# Fitting a minibinder to a bacterial DUF1016 protein

The starting design is an 89-residue helical minibinder that lays its first helix across a largely hydrophobic surface of a bacterial DUF1016 domain-containing protein.

Target sequence: MDNRQSTREELYTESQLERALLDHLQKFLLEMGKGFCFVARQKRITIENEYYYINLLFYNRRLKCLVALDLVLGSFRHEYAGAMNFYLNYLRAEEVEEGENPPVGIILCSEKNETHVEYALGGLSNSIFVSRYLLHLPSQEELQALIQSTRRQLGR

Starting binder: SIKAIIIKILAPILAILIVIYLRLIKEEYGDDITVDDFLDEMEEFLDEIKDNKELKKQVLKNAIEIFKEDDDDEDNDDYIKFLKKRLKR

Here is the predicted structure of the unmutated complex.
């Protein structure tokens, strides 16, 4: 066994953490919010050979708008606001129907600098919220427990 | 715990939705709705999650922070006061 196996295990672990968090988030939003309607997960948007992925896209019946969610495992970076702004402009042009409110974006990060957020969002017409969710990522043991719990709930 | 982590991710989402919902109500009904009517709408939203005390607590904390950071609405002090009162329960 060589170093390539160790590298794959690290990438697999990060992907599994993101996937597990999105699975639980999707489930809780649908169970907790009467108004949430699932639209898409990992929705790809192609603009001039560049690909953008929306982690979760919901329609909220109470808000009468699309809600785009990006979960970031790490600190806020201004590129995330730019990507979300592209998503919302795309959704407004292609998906919003007459009588609906403009779509909104939510970026969840483990850390944020308020000055960076202010400059990244300044002058944008879209409603984009940046919020913190936790200070620490789960340990490897907690991640493995979360993954195994998700699989057992889907069994049989 | 994993549930505690998920609650910390879910709470800011729900708090943001409450804020957006209140803004949409105020925009739609403007002069016909009072601060007390907004507080009633917030109470109804919070009742949807009342069975999860830790989630409700985290949602309230997140909503207070959003209103503190937003000076677009002069009624934010009333909303913060209401949310802090609910947090103490």

The binder's Ile6 and Leu10 rest against the target's helical patch around Phe28, while Ile9 and Ile13 share the target's Leu25. Further along, binder Ile16, Leu17 and Ile20 cover strands that include target Val67, Val104, Ile106 and Phe129. From the second helix, binder Glu48 forms a salt bridge with target Arg62.

All structures and binding effects here come from computation, and only experiments could confirm them. Each mutant is compared with the template, the best design up to that point, which is initially the starting design.

## The first helix near target Leu25 and Tyr133

What happens when I6A, K8A and R23K are made together?

Binding is predicted to weaken greatly. In the template, binder Ile6 packs against target His24 and Phe28, Lys8 grazes target Tyr133, and Arg23 lies on target Phe129. The mutant has no reliable modelled placement, so its contacts cannot be read. Removing most of the hydrophobic side chain at position 6 is a plausible cause, but the other substitutions may contribute.

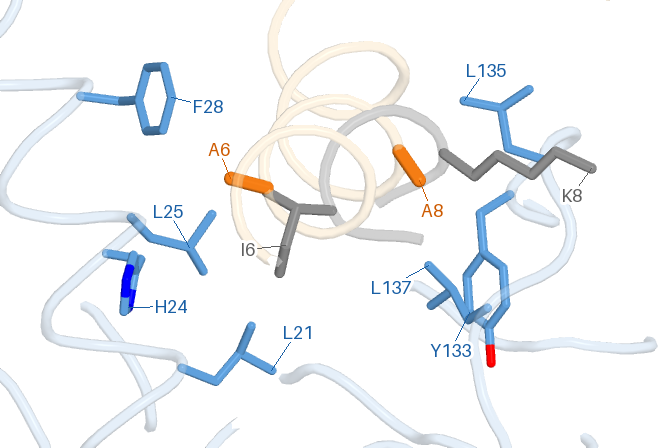
Binder substitutions I6A and K8A near target His24, Phe28 and Tyr133, with old side chains in gray, new ones in orange and target residues in blue. Each close-up shows one of several predicted models, with close polar atoms joined by dashes; the text goes by what most predictions agree on, which may be fewer bonds.

How does the binder respond to I9V with I20V?

This pair is predicted to weaken binding. Each valine is one carbon smaller than the isoleucine it replaces. Binder Val20 still meets target Leu63, Val104 and Phe129, but Val9 keeps only target Tyr133 and no longer reaches Leu25. The salt bridge from binder Glu48 to target Arg62 also disappears, so either loss could matter.

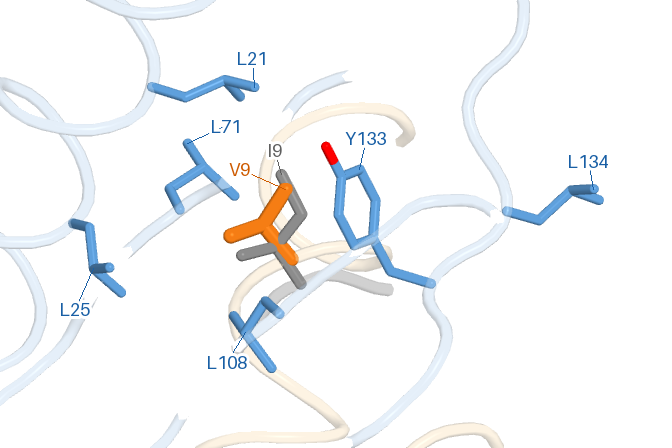
I9V on the binder, with target Leu21, Leu25 and Tyr133.

What if the same positions receive I9A and I20D?

Predicted binding stays about the same, and the template is kept. The binder adopts a different pose, in which Ala9 touches target Leu21 instead of Leu25 and Tyr133. Binder Asp20 exchanges hydrophobic packing for a hydrogen bond to target Ser131. The result therefore says little about how these side chains would suit the original pose.

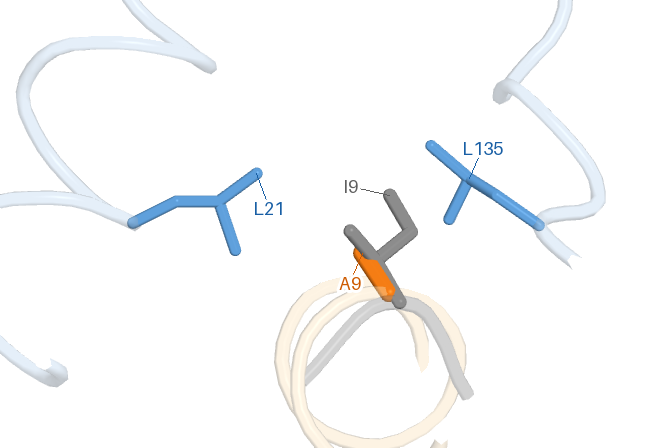
I9A beside target Leu21 and Leu135, with the template laid onto the mutant's pose.

What is the effect of I9Q and I16V?

Together they are predicted to weaken binding sharply. No dependable pose emerges. Glutamine brings a polar amide to a binder position that faced target Leu25 and Tyr133, while valine shortens the side chain that covered target Ile106 and Phe129. Both could erode hydrophobic packing, though their effects cannot be separated.

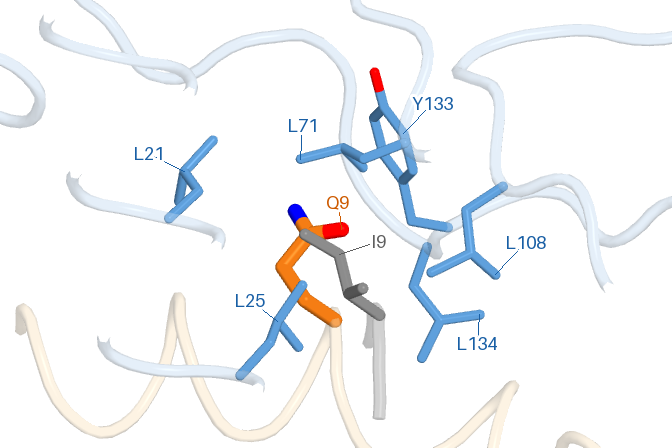
I9Q among target Leu21, Leu25, Leu71 and Tyr133.

How does a mutant carrying I9M, I20V and E44D fare?

It is predicted to strengthen binding, and it becomes the template. Binder Met9 retains target Leu25 and Tyr133 and adds Leu21 and Leu71, while binder Ile13 gains target Ile106. Val20 keeps its partners, and binder position 44 has no lasting target contact before or after.

Since I20V also appeared alongside I9V, methionine is the likeliest source of the difference. Its long, flexible chain can reach into a recess that branched side chains may not fill, although a contribution from E44D is not excluded.

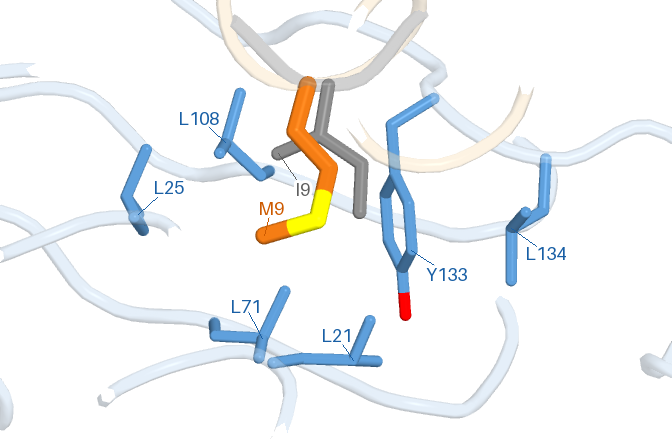
I9M surrounded by target Leu21, Leu25, Leu71, Leu108 and Tyr133.

## The rim of the interface, from target Arg62 to His24

What follows from adding P12A and E48D?

These substitutions are predicted to strengthen binding, and both pass into the new template. In the previous template, binder Glu48 touches target Lys34 but no longer pairs with Arg62. Asp48 keeps the Lys34 contact and restores that salt bridge, suggesting that the shorter acid places its charge well.

Binder Pro12 packed against target Leu108, whereas Ala12 only brushes Leu108 and Ser131. Alanine does, however, supply the backbone hydrogen bond that proline lacks, which may steady the helix. Either substitution could account for the gain.

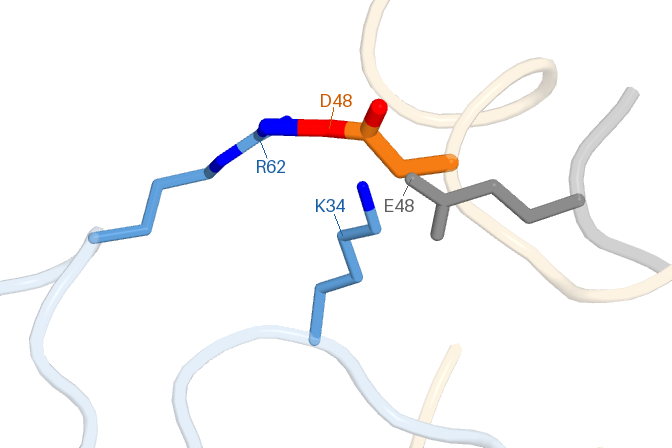
E48D on the binder, next to target Lys34 and Arg62.

Where do I6V and N52E take the design?

They are predicted to weaken binding substantially. The binder shifts, with Val6 meeting target Ala20 and His24 where Ile6 met His24 and Phe28. Binder loop residue 52 moves from target Met32 to Phe28. New contacts form with target Leu135, but binder Met9 loses target Leu108, and binder Leu10 and Ile13 both lose target Leu29. As with I6A, a smaller residue 6 may anchor the helix poorly, though neither mutant tests this alone.

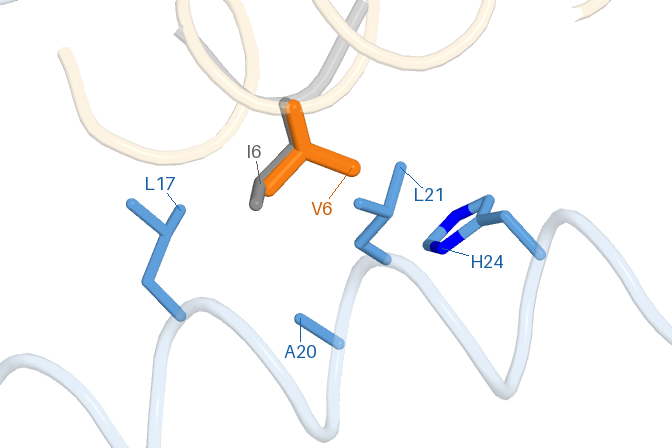
I6V near target Ala20 and His24, with the template laid onto the mutant's pose.

What do Y21F, D48K and E69K do in combination?

A large weakening of binding is predicted. Binder Lys48 loses the salt bridge and settles against target Met32, consistent with a positive charge being unwelcome beside target Lys34 and Arg62. In the altered pose, binder Phe21 adds target Lys34, Phe36 and Asn60 to the tyrosine's partners, Arg62 and Leu63. Binder Lys69 removes a like-charge pairing with target Glu114 but makes only glancing contact. These apparent gains evidently do not compensate.

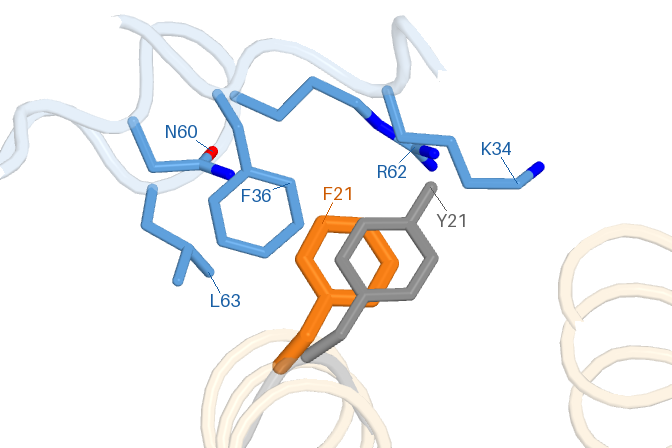
Y21F with target Phe36, Arg62 and Leu63, the template being laid onto the mutant's pose.

How about K8V together with N52W?

This mutant is predicted to weaken binding severely. In the template, binder Lys8 lies against target Tyr133 and Asn52 against target Met32. The mutant cannot be placed with confidence, so the cause is uncertain. Valine is less favorable in a helix than lysine, and a bulky tryptophan may disturb the loop.

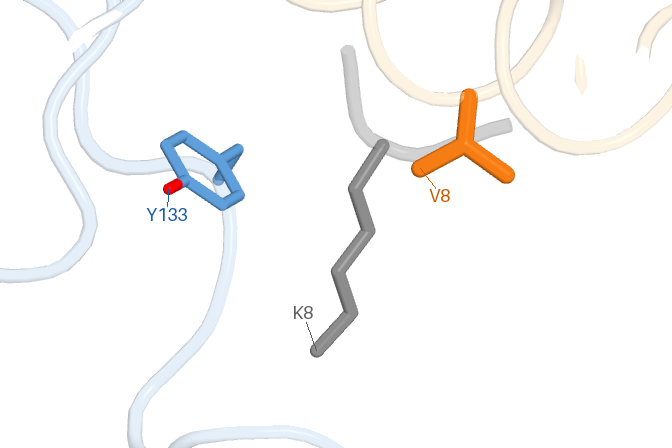
K8V beside target Tyr133, with the mutant laid onto the template's pose.

## The hydrophobic center and its flanks

What comes of M9I, I13L and E69D?

The combination is predicted to weaken binding greatly. Binder Met9 reaches target Leu21, Leu71, Leu108 and Tyr133, but Ile9 keeps only Leu21. Binder Leu13 holds target Leu25, Leu29 and Leu108 while giving up Leu69 and Ile106, and Asp69 has no persistent target partner. The pose slips, and binder Ile6 leaves target Phe28. Side-chain shape seems to matter here, since both central replacements are still hydrophobic.

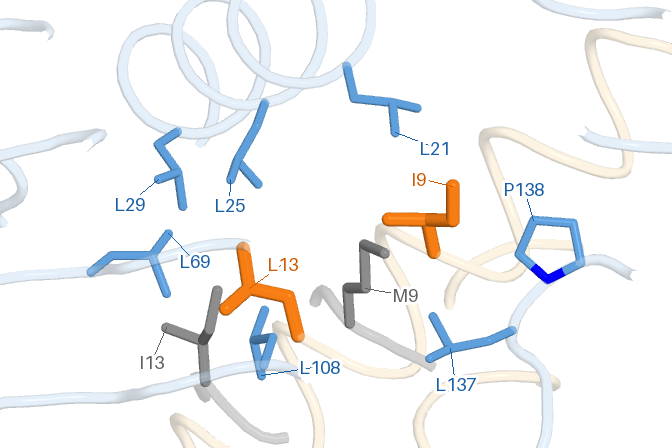
I13L and M9I with target Leu21, Leu25, Leu29, Leu69 and Leu108.

What results from I16Y and L17V?

Here the prediction is much weaker binding. The template's Ile16 covers target Ile106 and Phe129, and its Leu17 meets target Phe36 and Leu63. No trustworthy pose is found for the mutant. Tyrosine may be too large to lie against the strands, while valine may fall short of the leucine's partners.

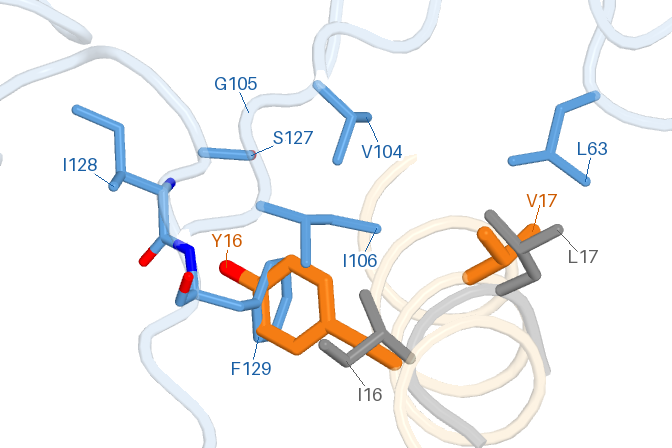
I16Y and L17V near target Leu63, Ile106 and Phe129, with the mutant laid onto the template's pose.

What changes with S1W and R23K?

The two are predicted to weaken binding. Binder Trp1 packs against target Pro138, Glu142 and Leu146, replacing a backbone hydrogen bond between Ser1 and Glu142. Binder Lys23 loses the contact that arginine's flat guanidinium group can help make with target Phe129. The added packing at the helix tip apparently does not repay these losses.

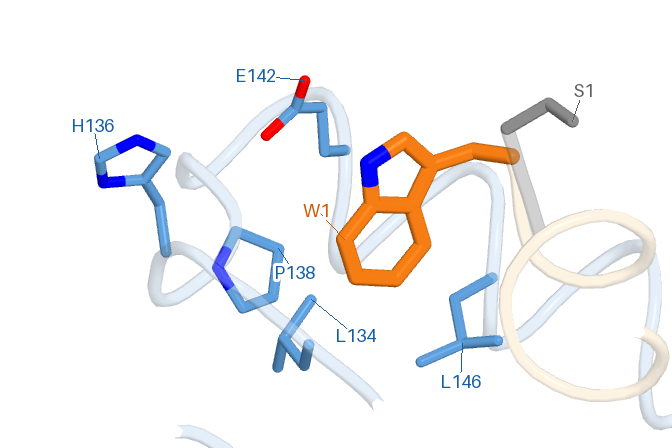
S1W against target Pro138, Glu142 and Leu146.

How do I2V and L10I affect the complex?

They are predicted to leave binding essentially unchanged, and neither is carried forward. Binder Val2 still touches target Leu146, and Ile10 keeps the leucine's contacts with target Leu25, Phe28 and Leu29. Both sites appear to accept these modest changes in aliphatic shape.

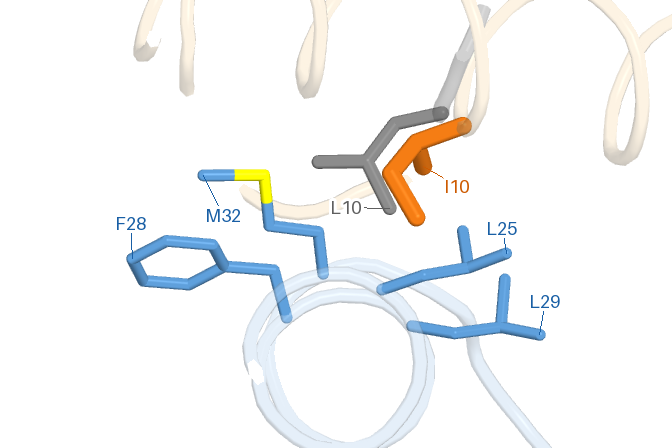
L10I facing target Leu25, Phe28 and Leu29.

What is the outcome of I16T with F45Y?

This mutant is predicted to weaken binding. Binder Thr16 still meets target Ile106 and Phe129, and Tyr45 still lies on target Arg62. Salt bridges even appear from binder Asp44 to target Arg62 and from binder Glu69 to target Lys112. The contacts alone do not explain the decline, although placing threonine's hydroxyl against a nonpolar surface could be costly.

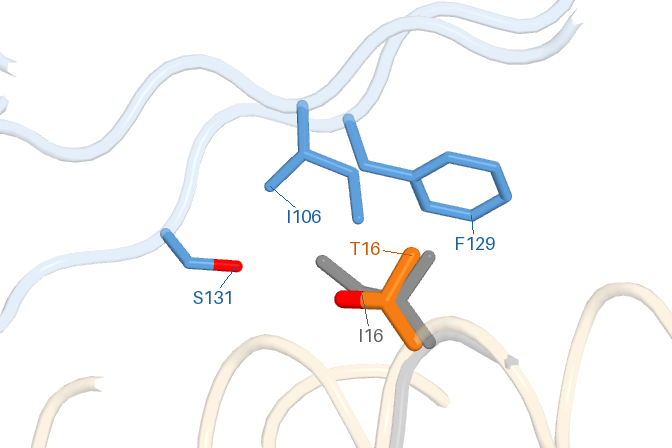
I16T over target Ile106, Phe129 and Ser131.

## The patch around target Phe28

What happens with L10Y and K50I?

They are predicted to weaken binding by a wide margin. Binder Tyr10 keeps target Phe28 and Leu29 but leaves Leu25, extending to hydrogen-bond with the backbone of target Met32 and Gly33. Binder Ile50 loses the lysine's contacts with target Glu31 and Met32, and binder Leu55 also parts from Met32. The large ring may crowd this patch, but the loop substitution could be equally responsible.

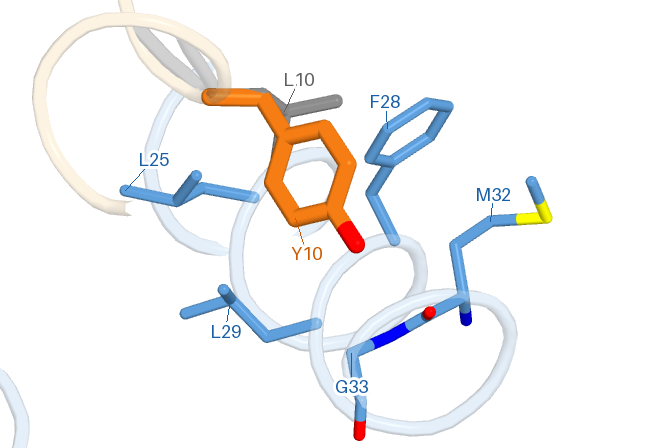
L10Y with target Phe28, Leu29, Met32 and Gly33.

And with L10A and D75F?

These are predicted to strengthen binding, so the mutant becomes the template. Binder Ala10 retains only target Phe28, and binder Ile13 loses target Leu29. In exchange, binder Ile6 gains target Leu25, Ile7 gains target Phe28, and Ile13 gains target Phe36. A small residue 10 may let its neighbors settle more closely. Binder position 75 has no stable target contact as either residue, but an indirect effect remains possible.

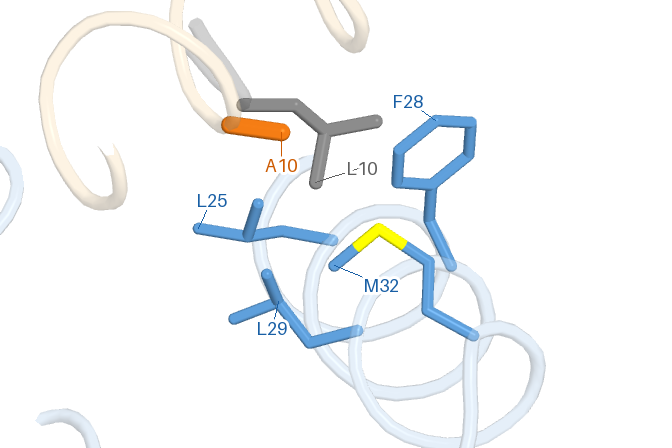
L10A beside target Leu25, Phe28 and Leu29.

What do A10E and A12I bring?

Binding is predicted to weaken. Binder Glu10 stays on target Phe28 and adds a hydrogen bond to His24, while Ile12 packs against target Leu108, Ser131 and Tyr133. Although the helix tip gains contacts, binder Ile6 loses target Leu25 and Phe28, and Ile7 loses Phe28. The larger side chains may prevent the close seating that the two alanines allow.

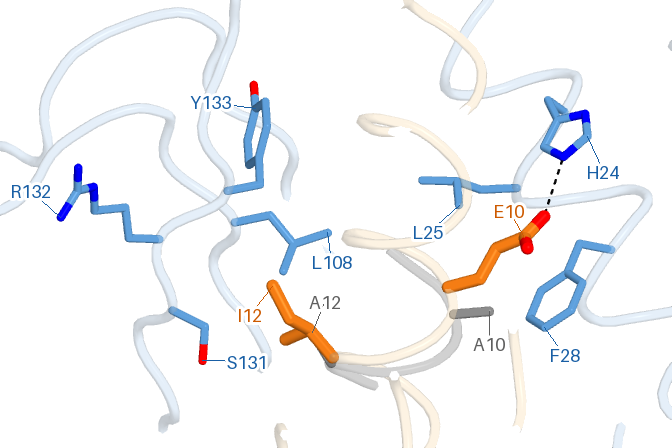
A10E and A12I with target His24, Phe28, Leu108, Ser131 and Tyr133.

## What this target wants from a binder

The best design carries I9M, L10A, P12A, I20V, E44D, E48D and D75F. It is predicted to bind much more strongly than the starting design, with a confidently modelled interface.

Final binder: SIKAIIIKMAAAILAILIVVYLRLIKEEYGDDITVDDFLDEMEDFLDDIKDNKELKKQVLKNAIEIFKEDDDDEFNDDYIKFLKKRLKR

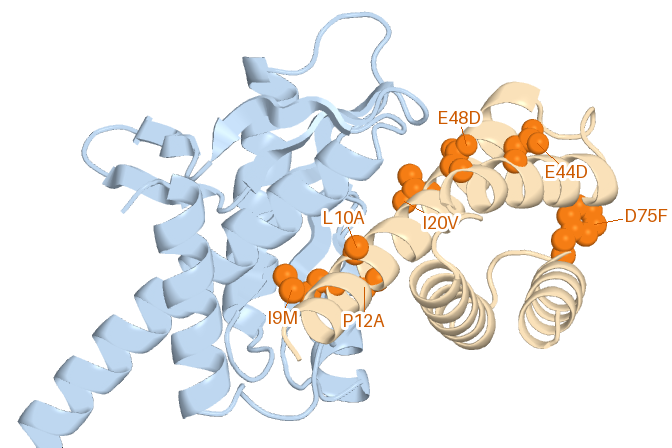
The whole final complex, with the target in pale blue, the binder in pale orange and side chains that differ from the start as orange spheres.

The predictions favor a continuous hydrophobic face on the binder's first helix. Isoleucine at position 6 covers target Leu25 and Phe28, and a long, flexible methionine at 9 reaches target Leu21, Leu71 and Tyr133. Binder Ile13, Ile16, Leu17 and Val20 extend this face over the target's strands. Small alanines are favored at 10 and 12, as is an aspartate at 48 facing target Lys34 and Arg62.

The same predictions argue against shrinking binder residue 6, replacing Ile16 with a smaller, polar or aromatic residue, putting a large ring or an acid at 10, or making 48 positive. Because substitutions were always tested in groups, each preference is an inference. Across the mutants, extra contacts at one site often fail to offset poorer packing along the rest of the helix.